# Editing a nanobody against a bS18 acetyltransferase

The target is [ribosomal protein bS18]-alanine N-acetyltransferase from a Cloacimonadota bacterium.

Target sequence: MLTFRGIRKGDIERIVELEALCFEDPWPAEAFEIPDYQFSYVALEGDLIIGYIINIVALDEASIASIGIHPDFQRRGYASKLLRHTLRMFKEVGICKVFLDVRPSNRAARNLYLKHGFRYLGVRKGYYQSPPEDALVMAKIEGNNEIL

Starting nanobody (VHH) binder, numbered sequentially: QVQLVESGGGSVQAGGSLRLSCAASGKFDEIDAMGWFRQAPGKEREGVAALLLNPRITYYADSVKGRFTVSLDNAKNTVYLQMNSLKPEDTALYYCAAAEAVTDDVLGPEDYKYWGQGTQVTVSA

Folding the sequences together gives this model.
């Protein structure tokens, strides 16, 4: 049974470990020392943290900075469940604009975001370095369910 | 560990009000949700109201929406259930519960690790 809770400072070492398992260019450990973990969550199976999502919230906007699921727990819909939980929490507190950056080459993440109502918004040239790649900017904006 | 002690139960006539209290002690900083549950004779335990602590969000069963209000006094680590417009169907043993993590079904009892002893609420016609 998959459960969710807010990130605690004691979770950071585990989250760094998950990041390194999920990505070829993981964040350096110090990047996870953000001032506020509000609206950032871990996903648990039993007592084991198997996934995380890091969000940065300001006013009615949020950015999804990173999301990861342990490789042995992927392809079970857990990323989708964690994202759905997060978006529900955002909606409950009036966050109506959610943004993210994603590698064009990361087709799994792009499909995940499209399924959850994110749309392509733009491109950030040269955003990623290892390997070099532009970022696709995606957004989910409340109250605009029509195709623009 | 977290210990939970309920109080405020009793008997009341239909249309009346009661306020339940749940005092929490121990490692409260590890709790992400508090809930009120009830069990009538011959029925399964059901979620009545819940409060997520980070961020603060309340949930209610459809059967009590508009009549019951859950709240938290952070200074006292005490959760309250204000029950108004009580009906005979609200008669049950009411439990306070706490969870370190929850599923999407915040009113589901399976997520809650810590439970009080319960307080009886009886509503007569």
């Amino acid at each position: 049974m998959l459960t969710f809770r807010g990130i605690r400072k004691g979770d950071i070492e585990r989250i760094v470990e998950l990041e390194a398992l999920c990505f070829e260019d993981p964040w350096p450990a110090e990047a996870f020392e953000i001032p506020d973990y509000q609206f950032s969550y871990v996903a648990l199976e039993g007592d084991l943290i198997i996934g995380y999502i890091i969000n940065i919230v300001a006013l009615d906007e949020a950015s999804i900075a990173s999301i990861g699921i342990h490789p042995d727990f992927q392809r079970r819909g857990y990323a989708s469940k964690l994202l759905r939980h997060t978006l529900r929490m955002f909606k409950e507190v009036g966050i109506c604009k959610v943004f993210l950056d994603v590698r064009p080459s990361n087709r799994a993440a792009r499909n995940l975001y499209l399924k959850h109502g994110f749309r392509y918004l733009g491109v950030r040239k040269g955003y990623y370095q290892s390997p070099p790649e532009d970022a696709l900017v995606m957004a989910k904006i409340e109250g605009n369910n029509e195709i623009l | 560990q977290v210990q939970l002690v309920e109080s405020g139960g009793g008997s009341v006539q239909a249309g009346g009000s009661l306020r339940l209290s749940c005092a929490a002690s121990g490692k409260f900083d590890e709790i992400d949700a508090m809930g009120w549950f009830r069990q009538a004779p011959g029925k399964e335990r059901e979620g009545v109201a819940a409060l997520l602590l980070n961020p603060r969000i309340t949930y209610y069963a459809d059967s009590v929406k508009g009549r019951f209000t859950v709240s938290l006094d952070n200074a006292k680590n005490t959760v309250y259930l204000q029950m108004n417009s009580l009906k005979p169907e609200d008669t049950a043993l009411y439990y306070c519960a706490a969870a370190e993590a929850v599923t999407d079904d915040v009113l589901g009892p399976e997520d809650y690790k810590y439970w009080g002893q319960g307080t009886q609420v009886t509503v007569s016609a």

All structures and binding changes described here are computational predictions, not experimental observations.

## T103S

Binder T103, in CDR3, rests against target M1. Is T103S predicted to tighten or loosen the complex?

It tightens the modelled complex, and this candidate becomes the baseline, the design on which further edits are made. S103 only grazes target L2 and T3, while binder N54 gains a backbone hydrogen bond to target Y41 and binder P55 meets target M89. Removing a methyl group may let the binder settle differently.

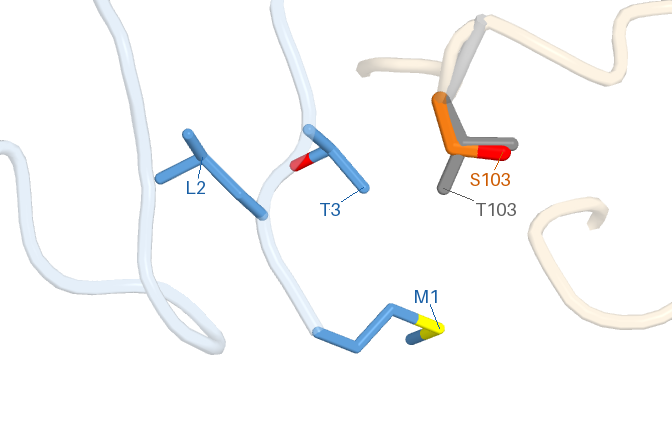
T103S beside target M1, L2 and T3, with the old side chain gray, the new one orange and target residues blue. Only one of the repeated predictions is pictured each time, with dashes for its possible hydrogen bonds; the text follows the consensus of the predictions, so the two can differ.

## E30D

Binder E30, in CDR1, lies against target R8 and makes a backbone hydrogen bond to it. Does E30D leave predicted affinity intact?

Yes, predicted affinity is about the same, and the baseline stays. D30 keeps both interactions, which apparently do not need the longer side chain.

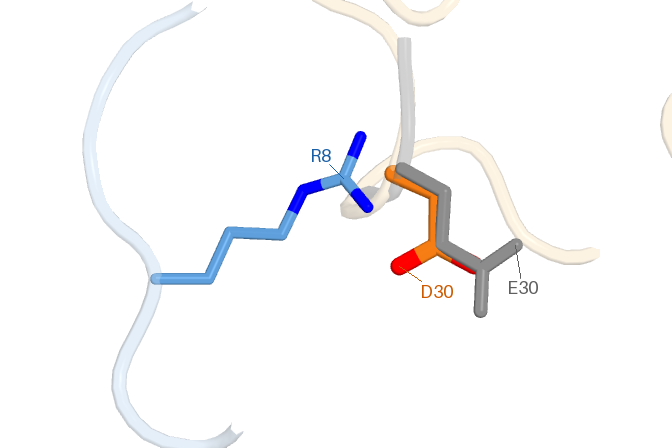
E30D beside target R8.

## A101E

Binder A101, in CDR3, sits against target strand residues T3 and R5. Is the A101E candidate expected to bind better or worse than the baseline?

Far worse, by prediction, so the edit is dropped. No reliable binding arrangement emerges. Glutamate might seem a good partner for target R5, but the site may lack room for it.

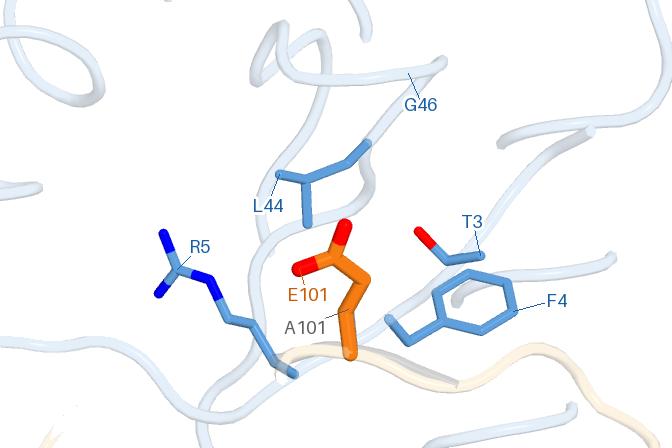
A101E with target T3, F4, R5, L44 and G46.

## D104V

Binder D104, in CDR3, faces a target helix, forming a salt bridge with R84, a hydrogen bond to H85 and a backbone hydrogen bond to R88. In predicted binding, is D104V an improvement or a regression?

A regression, so D104 stays. Valine only brushes target F4 and R88. The likely cost is the loss of a charged, hydrogen-bonding partner for this basic patch.

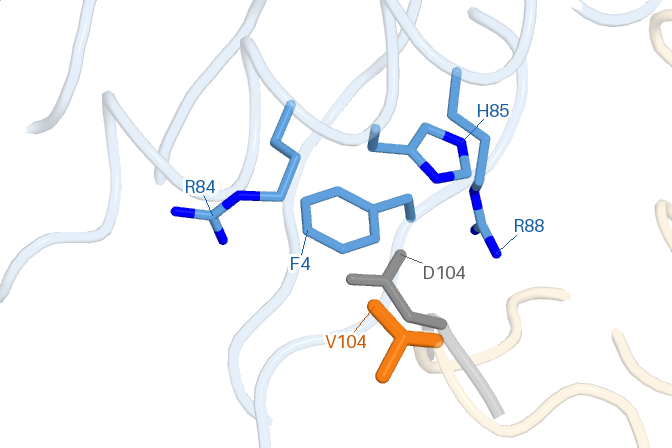
D104V with target F4, R84, H85 and R88.

## E100Q+A101I

In the binder's CDR3, E100 lightly touches target R5 and R8, and A101 contacts target T3 and R5. Does E100Q+A101I improve or worsen modelled binding?

It worsens modelled binding greatly, and neither edit is kept. The candidate cannot be placed on the target with confidence. Crowding at position 101 would agree with A101E, although E100Q may also contribute.

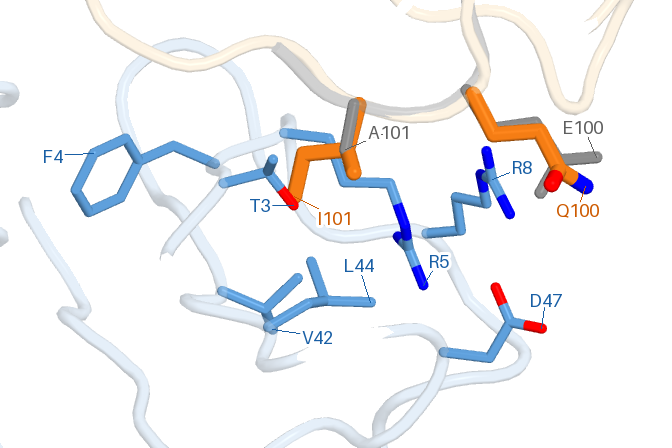
E100Q+A101I laid onto the earlier design's pose, with target T3, F4, R5, R8, V42, L44 and D47.

## I31L+A101L+D111A

Binder I31, in CDR1, grazes target R8. In CDR3, A101 lies against target T3 and R5, and D111 skims target M1 and T3. Does I31L+A101L+D111A tighten or loosen the computed complex?

It loosens the computed complex severely, and the baseline stands. There is no dependable structure to inspect. A larger residue at 101 is again a suspect, but the effects of these edits cannot be separated.

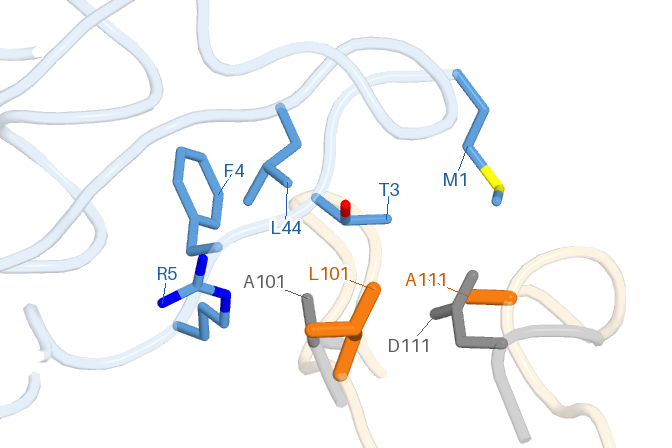
A101L and D111A with target M1, T3, F4, R5 and L44.

## D111N

Binder D111 has only slight contact with target M1 and T3. Is predicted affinity unchanged by D111N, which removes its charge?

No, predicted affinity increases, and this is the new baseline. N111 touches the same residues just as lightly. Binder E110 now leans on target M1, but hydrogen bonds are lost from binder N54 to target Y41 and from binder D104 to target H85 and R88. These contacts do not readily explain the gain.

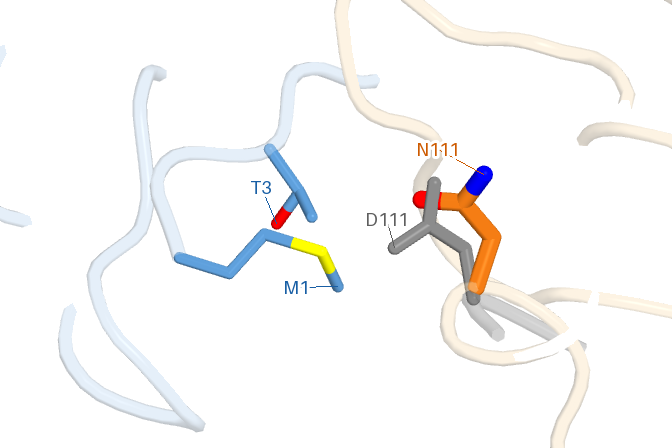
D111N near target M1 and T3.

## A101V+D104W

Binder A101 now rests on target R5, and binder D104 forms a salt bridge with target R84. Should A101V+D104W bind better or worse than the baseline in the model?

Far worse in the model, so both edits are discarded. The binder finds no convincing placement. Valine may crowd position 101, while tryptophan adds bulk and removes the charge at 104; either or both could be responsible.

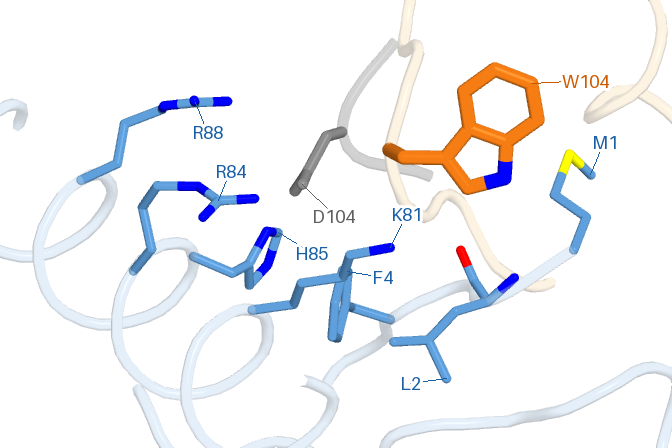
D104W laid onto the earlier design's pose, with target M1, L2, F4, K81, R84, H85 and R88.

## L52G

Binder L52, in CDR2, makes a hydrophobic contact with M89 on the target helix. For computed binding, is L52G a step forward or back?

Neither; it performs on par, and the baseline keeps L52. Glycine has no consistent contact with the target, which suggests that the leucine contact contributes little here.

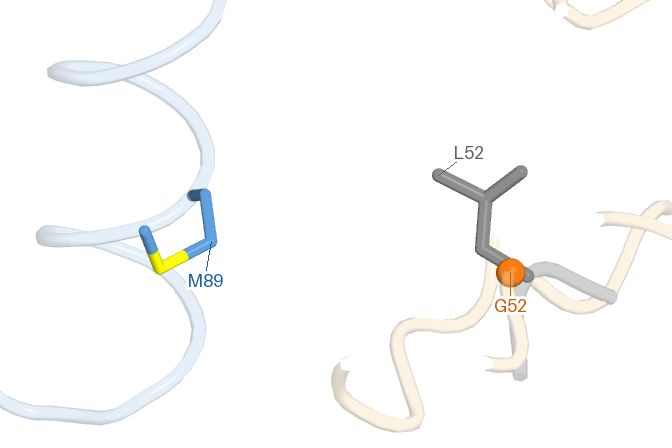
L52G beside target M89.

## D32E

Binder D32, in CDR1, lies against target R5. Does D32E improve or worsen predicted binding?

Neither; it looks neutral and is not adopted. E32 also lies against target R5, so the longer acid seems to find nothing new to hold.

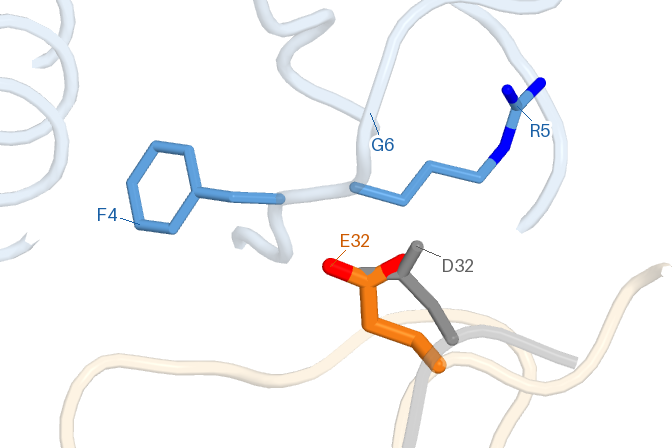
D32E with target F4, R5 and G6.

## E30D with N111 present

In the current baseline, binder E30 makes a backbone hydrogen bond to target R8. Does E30D tighten or loosen the modelled complex in this setting?

Neither; modelled binding is essentially unchanged, and E30 stays. D30 preserves the bond and adds packing against target R8, to no evident benefit. A backbone interaction can plausibly be served by either acid.

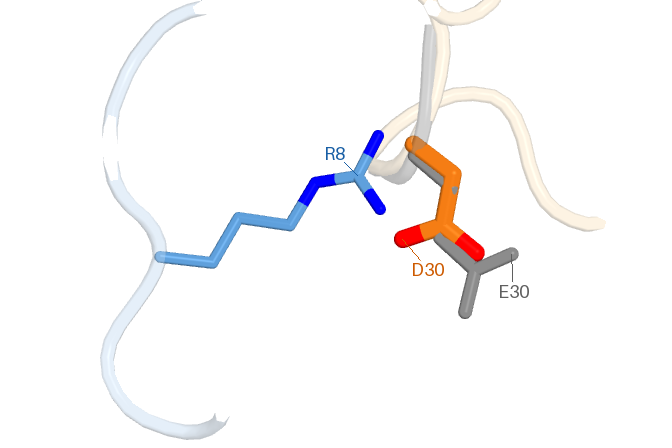
E30D next to target R8.

## D32Y+E110D

Binder D32 contacts target R5, and binder E110, in CDR3, contacts target M1. Does D32Y+E110D leave computed affinity where it is?

No, computed affinity rises, and both edits enter the baseline. Y32 lies against target F4, R5 and H85 and hydrogen-bonds to H85, while D110 stays on target M1. An aromatic ring with a hydroxyl, spanning the target's strand and helix, is a plausible source of the gain, though neither edit is tested alone.

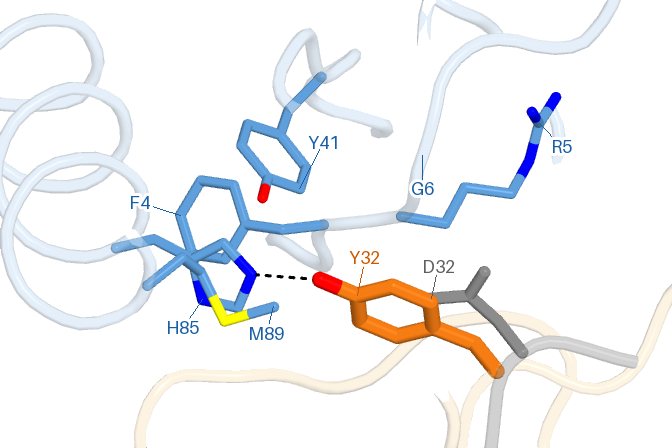
D32Y with target F4, R5, G6, Y41, H85 and M89.

## L52V+P55M+I57T

In the binder's CDR2, L52 touches target M89, P55 touches target F39, M89 and V93, and I57 touches target M89 and E92. Is L52V+P55M+I57T predicted to bind better or worse than the baseline?

Better, by prediction, and all three edits are carried forward. Each position keeps its partners, while M55 adds target Q38 and T57 adds target R88. Binder Y32 now reaches target Y41, and binder N54 hydrogen-bonds to target Y41 and the backbone of Q38. The loop may fit this partly hydrophobic surface more closely, but no single edit can take the credit.

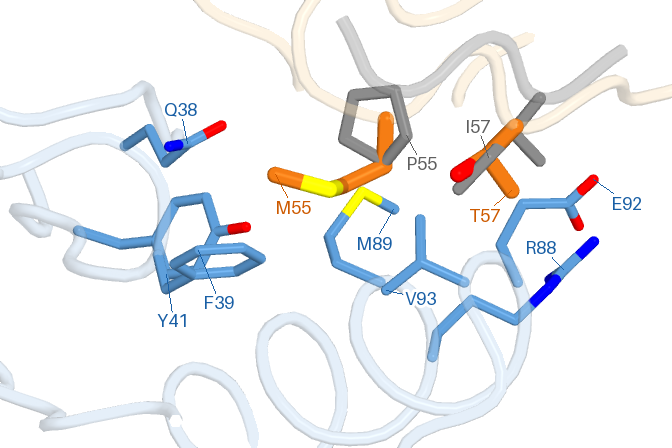
P55M and I57T with target Q38, F39, Y41, R88, M89, E92 and V93.

## Y59L

Binder Y59, in CDR2, only skims target R88 and M89. In expected binding, is Y59L an improvement or a regression?

A regression, so Y59 remains. L59 makes no lasting target contact, binder T57 loses its contact with target R88, and binder D104 loses its salt bridge, which in this baseline is with target K81. The tyrosine may help position other parts of the interface.

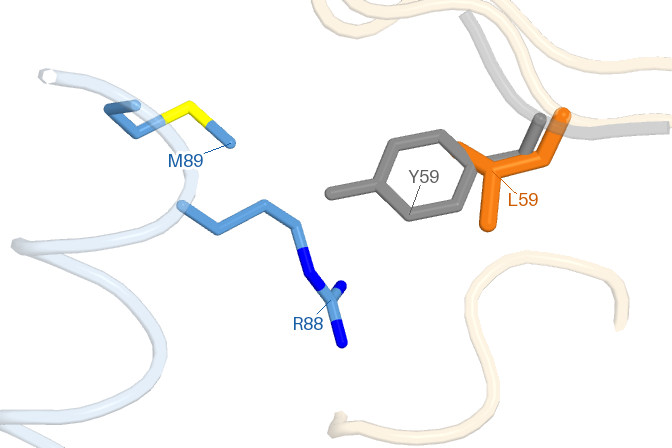
Y59L near target R88 and M89.

## D110R

Binder D110 sits against target M1. Does reversing its charge with D110R help or harm modelled binding?

Neither; the edit looks neutral, and D110 is retained. R110 also sits against target M1. Since glutamate, aspartate and arginine all make this contact, it probably depends little on charge.

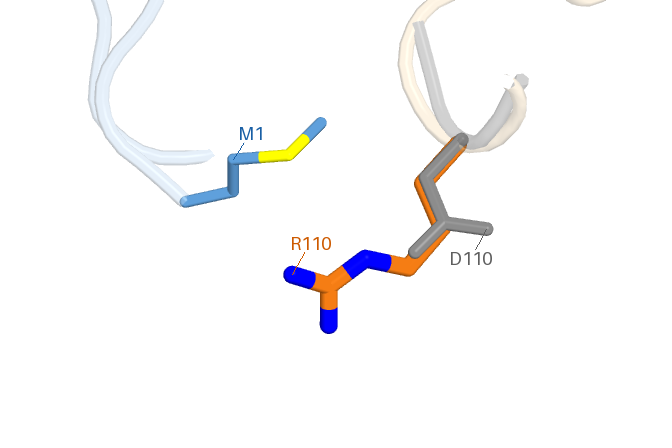
D110R beside target M1.

## R56G

Binder R56, in CDR2, makes glancing contact with target E92. Does R56G make the predicted complex tighter or looser?

Neither; predicted binding is about equal, and the baseline is kept. G56 still grazes target E92. Despite their opposite charges, the arginine and glutamate seem to gain little from being neighbours.

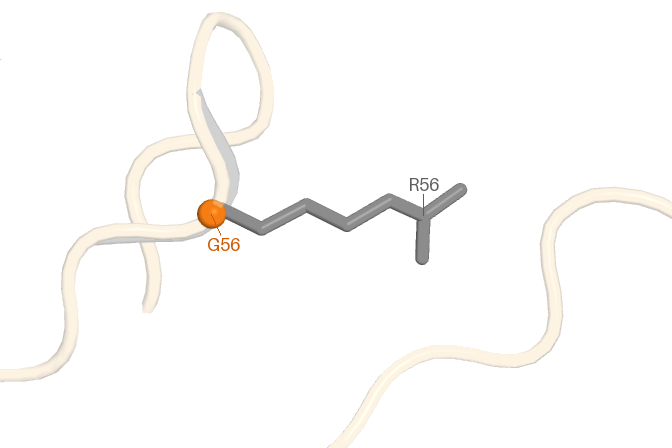
R56G, with no target residue close enough to be drawn.

## Y32L

Binder Y32 nestles against target F4, R5, Y41 and H85 and hydrogen-bonds to H85. Does Y32L leave predicted affinity intact?

No, predicted affinity drops sharply, and Y32 stays. The candidate has no trustworthy bound structure. Leucine lacks both the flat ring and the hydroxyl. Since aspartate and glutamate are tolerated in an earlier baseline, losing a polar group may matter as well as changing shape.

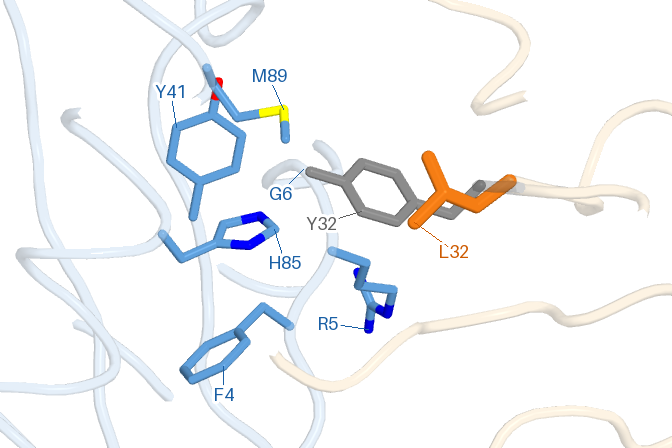
Y32L with target F4, R5, G6, Y41, H85 and M89.

## The resulting design and what the target favors

The best design overall is the L52V+P55M+I57T candidate, which differs from the start by D32Y+L52V+P55M+I57T+T103S+E110D+D111N. It is predicted to bind far better than the starting nanobody, and its interface is modelled with confidence.

Final sequence: QVQLVESGGGSVQAGGSLRLSCAASGKFDEIYAMGWFRQAPGKEREGVAALVLNMRTTYYADSVKGRFTVSLDNAKNTVYLQMNSLKPEDTALYYCAAAEAVSDDVLGPDNYKYWGQGTQVTVSA

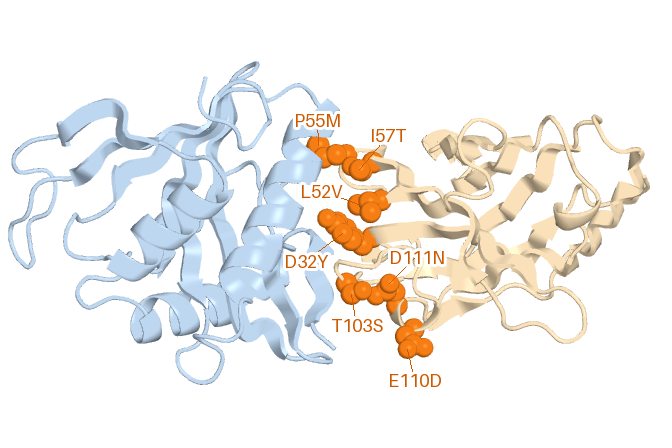
The whole final complex, with the target pale blue, the binder pale orange and side chains that differ from the start as orange spheres.

Along the target's first strand, the predictions favor small CDR3 side chains: A101 against target R5 and S103 near target M1. These flank binder V102, whose backbone hydrogen-bonds to that of target F4. An acid at binder 104 suits the basic helix face around target K81 and R84, and neutral asparagine is preferred to aspartate at binder 111.

In CDR1, the predictions favor tyrosine at 32, linking target F4 and R5 with Y41 and H85, while either acid at binder 30 maintains the backbone bond to target R8. In CDR2, they favor V52, M55 and T57 as a set over target F39, M89, V93 and their neighbours, with hydrogen bonds from binder N54 and a backbone bond from binder T58 to target R88. Binder positions 52, 56 and 110 each tolerate a very different side chain.

The changes to avoid, by these predictions, are leucine at binder 32 or 59, a hydrophobic residue at 104, and added bulk at 101. Every candidate that enlarges A101 fares far worse, although only A101E tests that position alone.